The target is ribosomal processing cysteine protease Prp, from Bacteria candidate phyla.

Target sequence: MVEVFFPRPVGTRLRLKVTGHARADTKGKDPVCAAVSALVQIFLGGMEREVQATVEGIFEEGLCDVQVAVKPSRQAEFTAISRVFRFGFEKLAQDYPSHIRIVN

Starting antibody Fv, with heavy (HC) and light (LC) chains each numbered sequentially: VH: EVQLVESGGGLVQPGGSLRLSCAASGFTFNRGYTHWVRQAPGKGLEWVASINLRWGSTSYADSVKGRFTISADTSKNTAYLQMNSLRAEDTAVYYCARGSGTGGVYLANAMAYWGQGTLVTVSS VL: DIQMTQSPSSLSASVGDRVTITCRASQSIWDFLAWYQQKPGKAPKLLIYSTDRLQSGVPSRFSGSRSGTDFTLTISSLQPEDFATYYCQQNDGGDITFGQGTKVEIK

Every structure and every effect on binding here is a computed prediction, not a measurement.

Problem: With HC glycine 104 to leucine, LC isoleucine 29 to arginine and LC aspartate 92 to asparagine, would you predict a stronger or weaker binder?

Solution: Weaker, in the model. The pose shifts, and CDR-H3 loses its backbone hydrogen bonds to target strand residues Gly57 and Phe59, while HC Leu104 packs on target Gln41 instead. LC Asn92 reduces a salt bridge with target Arg13 to a hydrogen bond. The starting design remains the parent, the best so far, on which each mutant is built.

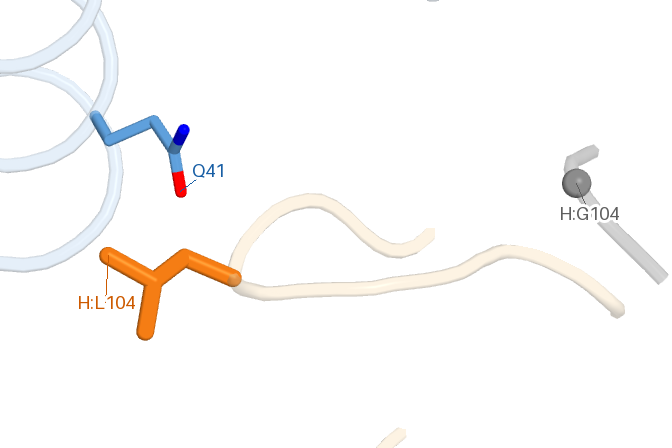
HC glycine 104 to leucine near target Gln41, with the old side chain gray, the new orange and the target blue. Here and below, any dashes link polar atoms that lie close in one sampled model; only those that persist from model to model count as bonds in the text.

Problem: Determine whether predicted binding rises after HC tryptophan 55 to glutamate, LC phenylalanine 32 to histidine and LC tyrosine 49 to leucine.

Solution: No, it falls sharply, and the mutant cannot be placed reliably. In the parent, HC Trp55 rests on target helix residues Glu48 and Arg49, and LC Phe32 covers the target's strands. Losing both surfaces and bringing an acid near Glu48 may be responsible.

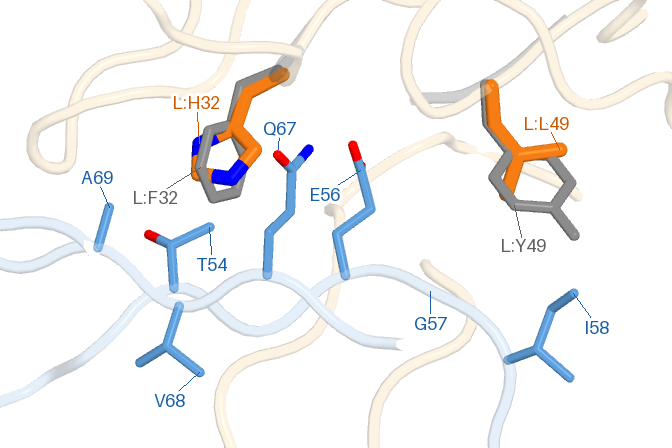
LC phenylalanine 32 to histidine and tyrosine 49 to leucine, overlaid on the parent's pose by target Glu56 and Ile58.

Problem: Is complex formation predicted to be favoured or disfavoured by LC phenylalanine 32 to valine?

Solution: Disfavoured. The CDR-L1 ring spans target Thr54, Glu56, Gln67, Val68 and Ala69, whereas valine reaches only Glu56. This lone mutation suggests that the patch needs a broad side chain.

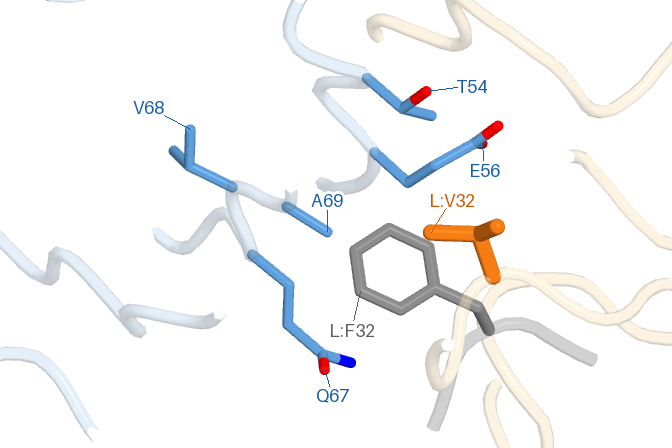
LC phenylalanine 32 to valine beside target Thr54, Glu56 and Ala69.

Problem: Might a mutant with HC asparagine 30 to serine, HC glycine 104 to lysine, HC tyrosine 106 to arginine and LC tryptophan 30 to isoleucine be expected to bind more poorly?

Solution: Yes, poorer binding is expected. HC Arg106 forms a salt bridge with target Glu48, but HC Asn52 and Trp55 lose their hydrogen bonds to it. LC Ile30 also gives up tryptophan's packing around target Arg13. These losses may outweigh the bridge.

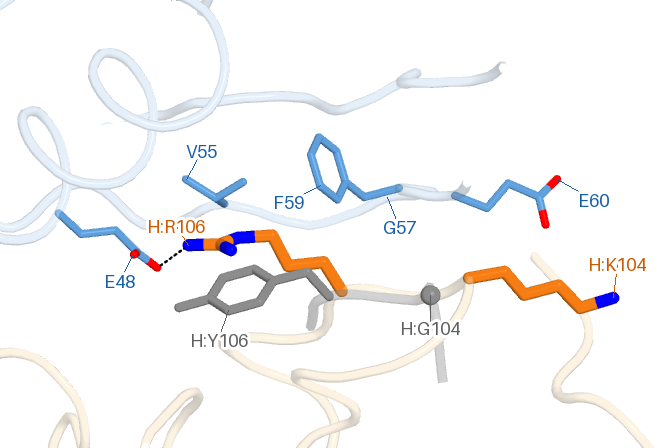
HC tyrosine 106 to arginine and glycine 104 to lysine near target Glu48 and Glu60.

Problem: Would you predict stronger or weaker binding from LC phenylalanine 32 to tryptophan, aspartate 92 to glutamate and glycine 93 to alanine?

Solution: Weaker binding is predicted. LC Trp32 keeps the ring's contacts and adds target Val55, while LC Glu92 still pairs with target Arg13. LC Asp31 loses a hydrogen bond to target Gln67, but the contacts offer no clear explanation.

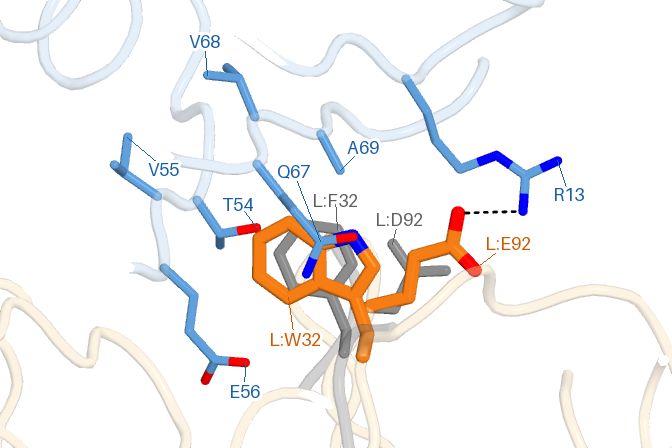
LC phenylalanine 32 to tryptophan and aspartate 92 to glutamate near target Val55 and Arg13.

Problem: Determine whether modelled binding rises after LC serine 50 to methionine.

Solution: Yes, it rises, and this mutant becomes the parent. The CDR-L2 serine hydrogen-bonds to target Glu56, whereas methionine packs across Glu56 and Gln67. Glu56 gains a backbone hydrogen bond from HC Ala108, and LC Arg53 no longer crowds the like charge of target Arg15. A flexible nonpolar chain apparently suits the carbon-rich stems of these polar residues.

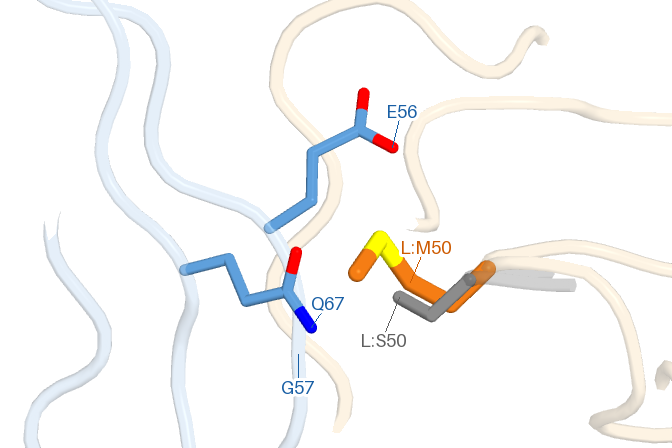
LC serine 50 to methionine beside target Glu56 and Gln67.

Problem: Does the model favour or disfavour the complex after HC leucine 107 to serine, HC alanine 108 to leucine and LC phenylalanine 32 to tryptophan?

Solution: It strongly disfavours it. HC Ala108 makes backbone hydrogen bonds to target Val55 and Glu56, but leucine only grazes them, and the loop's bonds to target Gly57 and Phe59 disappear too. LC Trp32 covers less than phenylalanine. CDR-H3 seems to peel off the strand.

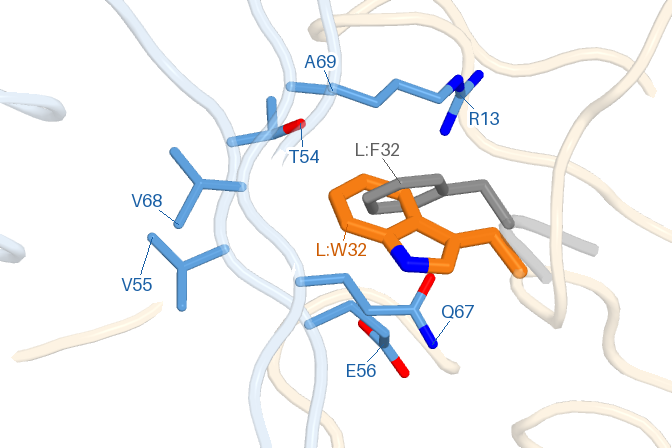
LC phenylalanine 32 to tryptophan beside target Glu56 and Gln67.

Problem: Might HC leucine 107 to tyrosine, LC isoleucine 29 to tryptophan and LC glycine 93 to methionine be expected to impair binding?

Solution: Yes, much poorer binding is expected. Each new side chain finds packing, but LC Met93 forfeits glycine's backbone hydrogen bonds to target Thr54 and Lys71. CDR-H3 also loses bonds to target Glu56 and Phe59. Added bulk seems a poor trade for close backbone contact.

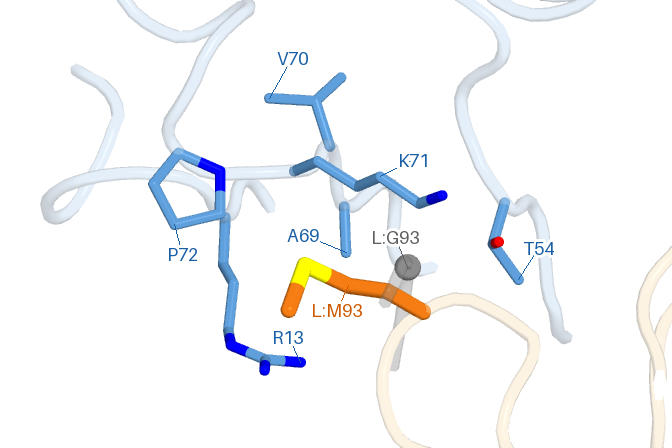
LC glycine 93 to methionine near target Thr54, Ala69 and Lys71.

Problem: Would HC asparagine 52 to arginine, HC leucine 107 to tyrosine and LC tryptophan 30 to serine give a stronger or weaker predicted binder?

Solution: A far weaker one. HC Arg52 gains a salt bridge with target Glu48, yet LC Ser30 keeps only target Arg13 from tryptophan's broad footprint. HC Tyr107 makes little contact, and CDR-H3 again loses bonds to target Glu56 and Phe59.

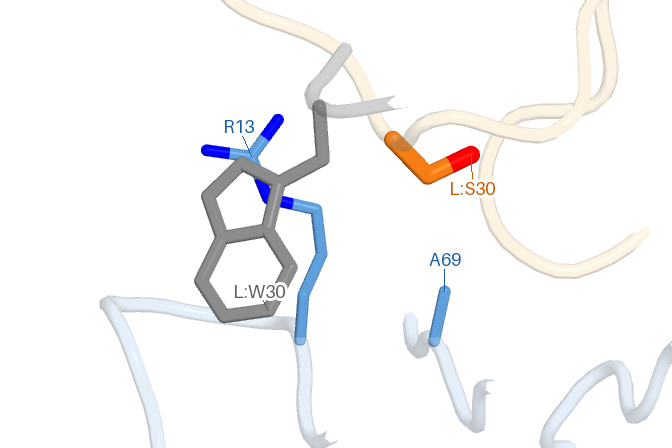
LC tryptophan 30 to serine near target Arg13 and Ala69.

Problem: Determine whether predicted binding rises after HC threonine 102 to glycine, HC glycine 104 to lysine, HC alanine 108 to threonine and LC methionine 50 to serine.

Solution: No, it falls steeply. HC Thr108 holds target Val55, but HC residues 108 to 110 lose their backbone hydrogen bonds to target Glu56. LC Ser50 bonds to Glu56 in place of methionine's packing. Undoing that earlier gain probably contributes.

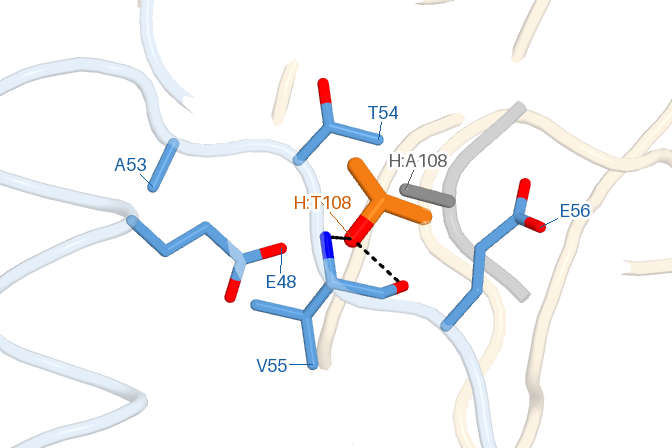
HC alanine 108 to threonine beside target Thr54, Val55 and Glu56.

Problem: Is the modelled complex favoured or disfavoured by HC serine 57 to asparagine, HC glycine 104 to arginine, HC valine 105 to isoleucine and LC isoleucine 29 to methionine?

Solution: Disfavoured. HC Asn57 gains a hydrogen bond to the backbone of target Glu48. However, HC Arg104 drops the backbone bond to target Phe59 without forming a salt bridge to nearby Glu60, and HC Ala108 releases target Val55.

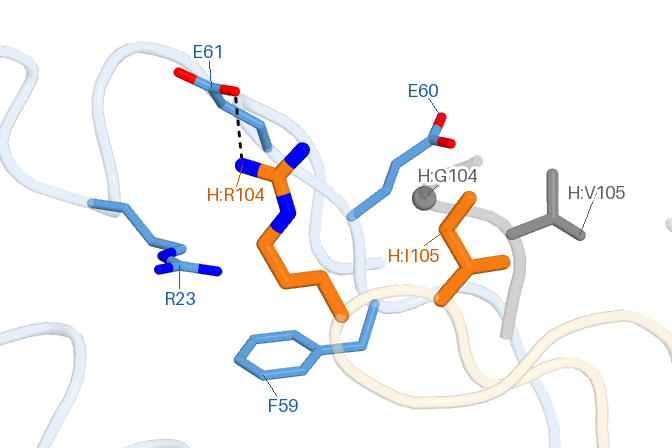
HC glycine 104 to arginine and valine 105 to isoleucine near target Phe59 and Glu60.

Problem: Might a mutant with HC valine 105 to glutamate, HC leucine 107 to phenylalanine and LC asparagine 91 to histidine be expected to bind more poorly?

Solution: Yes, far poorer binding is expected. LC His91 packs on target Glu56 where asparagine donates a hydrogen bond. Both new HC residues merely brush the strand, and the backbone bond to target Phe59 goes. An added acid may also sit badly beside this glutamate-bearing strand.

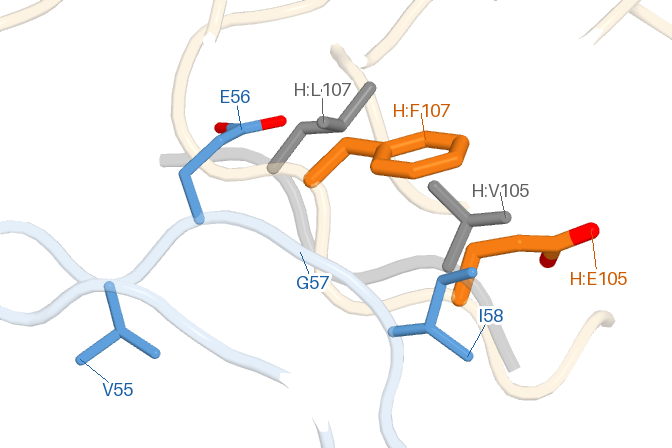
HC leucine 107 to phenylalanine and valine 105 to glutamate near target Val55 to Ile58.

Problem: With HC glycine 104 to methionine, LC arginine 53 to leucine and LC glycine 94 to threonine, would you predict stronger or weaker binding?

Solution: Weaker, by prediction. HC Met104 keeps the bond to target Phe59 and packs on Glu60. LC Leu53 trades a salt bridge with target Asp65 for packing on Ile58, and CDR-L3 loses hydrogen bonds to target Glu56 and Lys71, so the cost may lie in the LC.

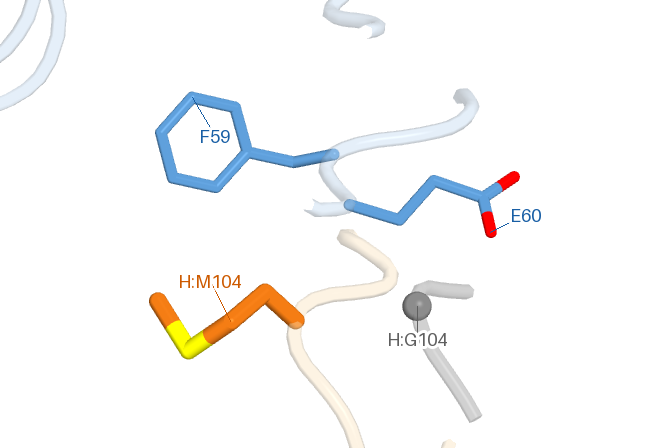
HC glycine 104 to methionine beside target Phe59 and Glu60.

Problem: Determine whether computed binding rises after HC tyrosine 106 to arginine, LC tryptophan 30 to phenylalanine and LC aspartate 92 to leucine.

Solution: Yes, it rises, giving a new parent with a shifted pose. LC Leu92 exchanges the salt bridge to target Arg13 for packing on nonpolar Ala69 and Val70, and LC Phe30 covers Arg13 and Ala69. HC Arg106 loses tyrosine's hydrogen bonds, but CDR-H2 gains packing on target Leu44 and Phe59. Better hydrophobic contact may explain the gain, though no single mutation can be credited.

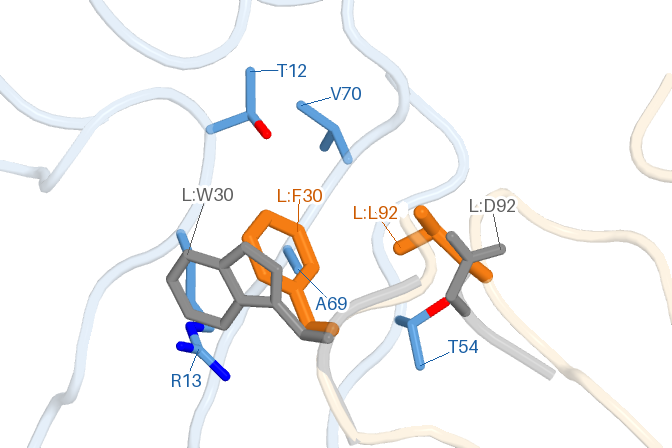
LC tryptophan 30 to phenylalanine and aspartate 92 to leucine near target Arg13, Ala69 and Val70.

Problem: Is complex formation predicted to be favoured or disfavoured by HC tryptophan 55 to glutamine, HC glycine 104 to tryptophan, LC phenylalanine 30 to aspartate and LC phenylalanine 32 to tyrosine?

Solution: Strongly disfavoured, with no trustworthy pose to inspect. The parent's HC Trp55 lies on target Leu44, Gly45 and Glu48, and LC Phe30 on target Arg13 and Ala69. Smaller polar replacements plausibly remove both anchors.

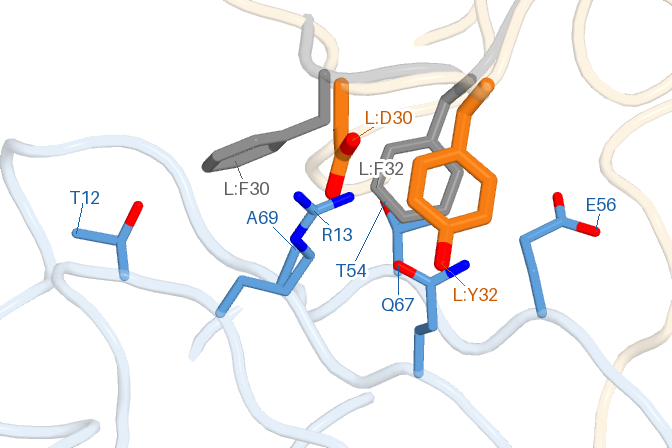
LC phenylalanine 32 to tyrosine and phenylalanine 30 to aspartate, overlaid on the parent's pose by target Arg13 and Glu56.

Problem: Might HC tyrosine 33 to lysine, HC valine 105 to glycine, HC leucine 107 to isoleucine and LC asparagine 91 to serine be expected to impair binding?

Solution: No; this mutant should bind better, and it becomes the parent. In CDR-H1, Lys33 turns a hydrogen bond with target Glu48 into a salt bridge. HC Ile107 packs on target Val55 and Phe59 and pairs its backbone with Gly57, where leucine hardly makes contact. HC Gly105 keeps the bond to Phe59. LC Ser91 lets go of target Glu56, which now pairs with HC Arg106. The gain belongs to the set.

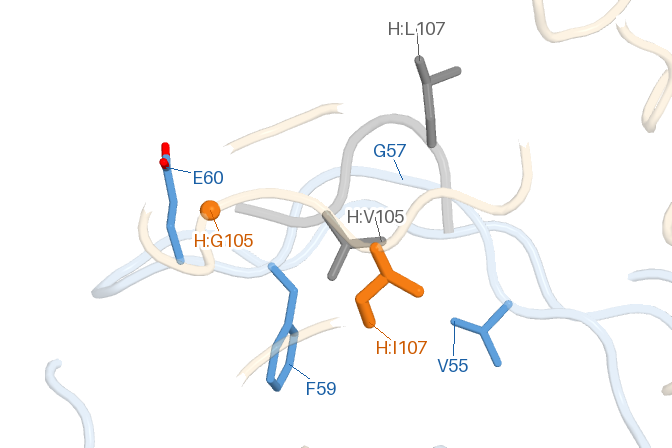
HC leucine 107 to isoleucine and valine 105 to glycine along target Val55, Gly57 and Phe59.

Problem: Would HC arginine 106 to tyrosine give a stronger or weaker predicted binder?

Solution: Neither; it is comparable, and the parent stays. Tyrosine replaces the salt bridge to target Glu56 with a hydrogen bond and extends its packing to Glu56 and Ile58, which apparently compensates.

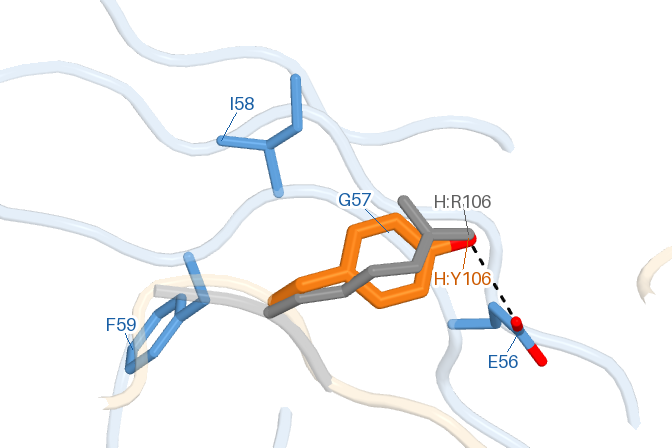
HC arginine 106 to tyrosine beside target Glu56, Gly57 and Ile58.

Problem: Determine whether predicted binding rises after HC glycine 104 to alanine.

Solution: No, it stays about flat, and the parent is kept. Glycine now only skims target Phe59, and alanine only skims Glu60, so a methyl group seems to matter little here.

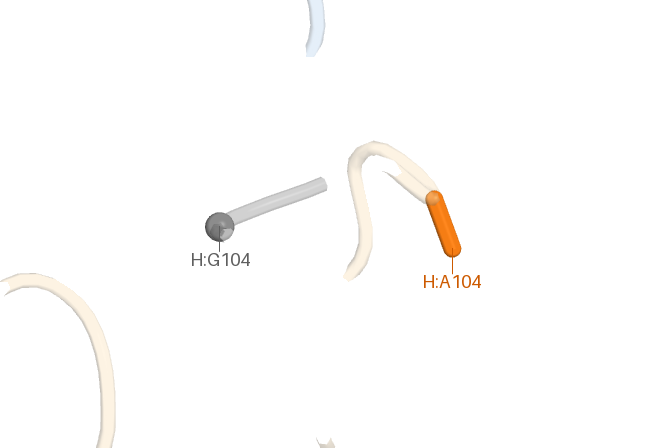
HC glycine 104 to alanine, with no target residue close enough to draw.

The best design carries HC Lys33, Gly105, Arg106 and Ile107 with LC Phe30, Met50, Ser91 and Leu92. Its modelled interface is confident, and it is predicted to bind far better than the start.

Final sequence: VH: EVQLVESGGGLVQPGGSLRLSCAASGFTFNRGKTHWVRQAPGKGLEWVASINLRWGSTSYADSVKGRFTISADTSKNTAYLQMNSLRAEDTAVYYCARGSGTGGGRIANAMAYWGQGTLVTVSS VL: DIQMTQSPSSLSASVGDRVTITCRASQSIFDFLAWYQQKPGKAPKLLIYMTDRLQSGVPSRFSGSRSGTDFTLTISSLQPEDFATYYCQQSLGGDITFGQGTKVEIK

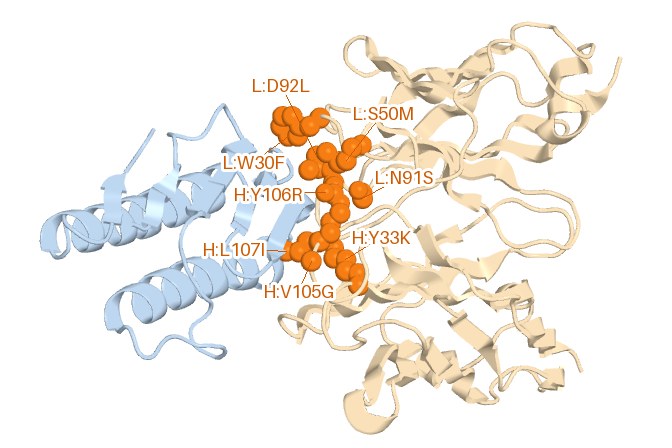
The final complex, with the target pale blue, the binder pale orange and mutated side chains as orange spheres.

The predictions favour a binder whose CDR-H3 backbone pairs with the target strand from Val55 to Phe59, here through HC Gly105, Ile107 and Asn109. Target Glu56 suits a hydrogen-bond donor at HC 106, either arginine or tyrosine, and nonpolar packing from LC Met50. On the target helix, they favour a large aromatic, HC Trp55, over Leu44 and Gly45, with HC Lys33 and Asn52 meeting Glu48. Around target Ala69 they favour hydrophobic cover from LC Phe30, Phe32 and Leu92, flanked by LC Asp31 and Asp95 pairing with target Arg13 and Lys71.

The clearest thing to avoid is shrinking LC Phe32 to valine. Polar replacements for HC Trp55 or the LC 30 aromatic, rings at HC 107, and bulk at HC 104 or LC 93 also look unfavourable, though these appear only alongside other mutations.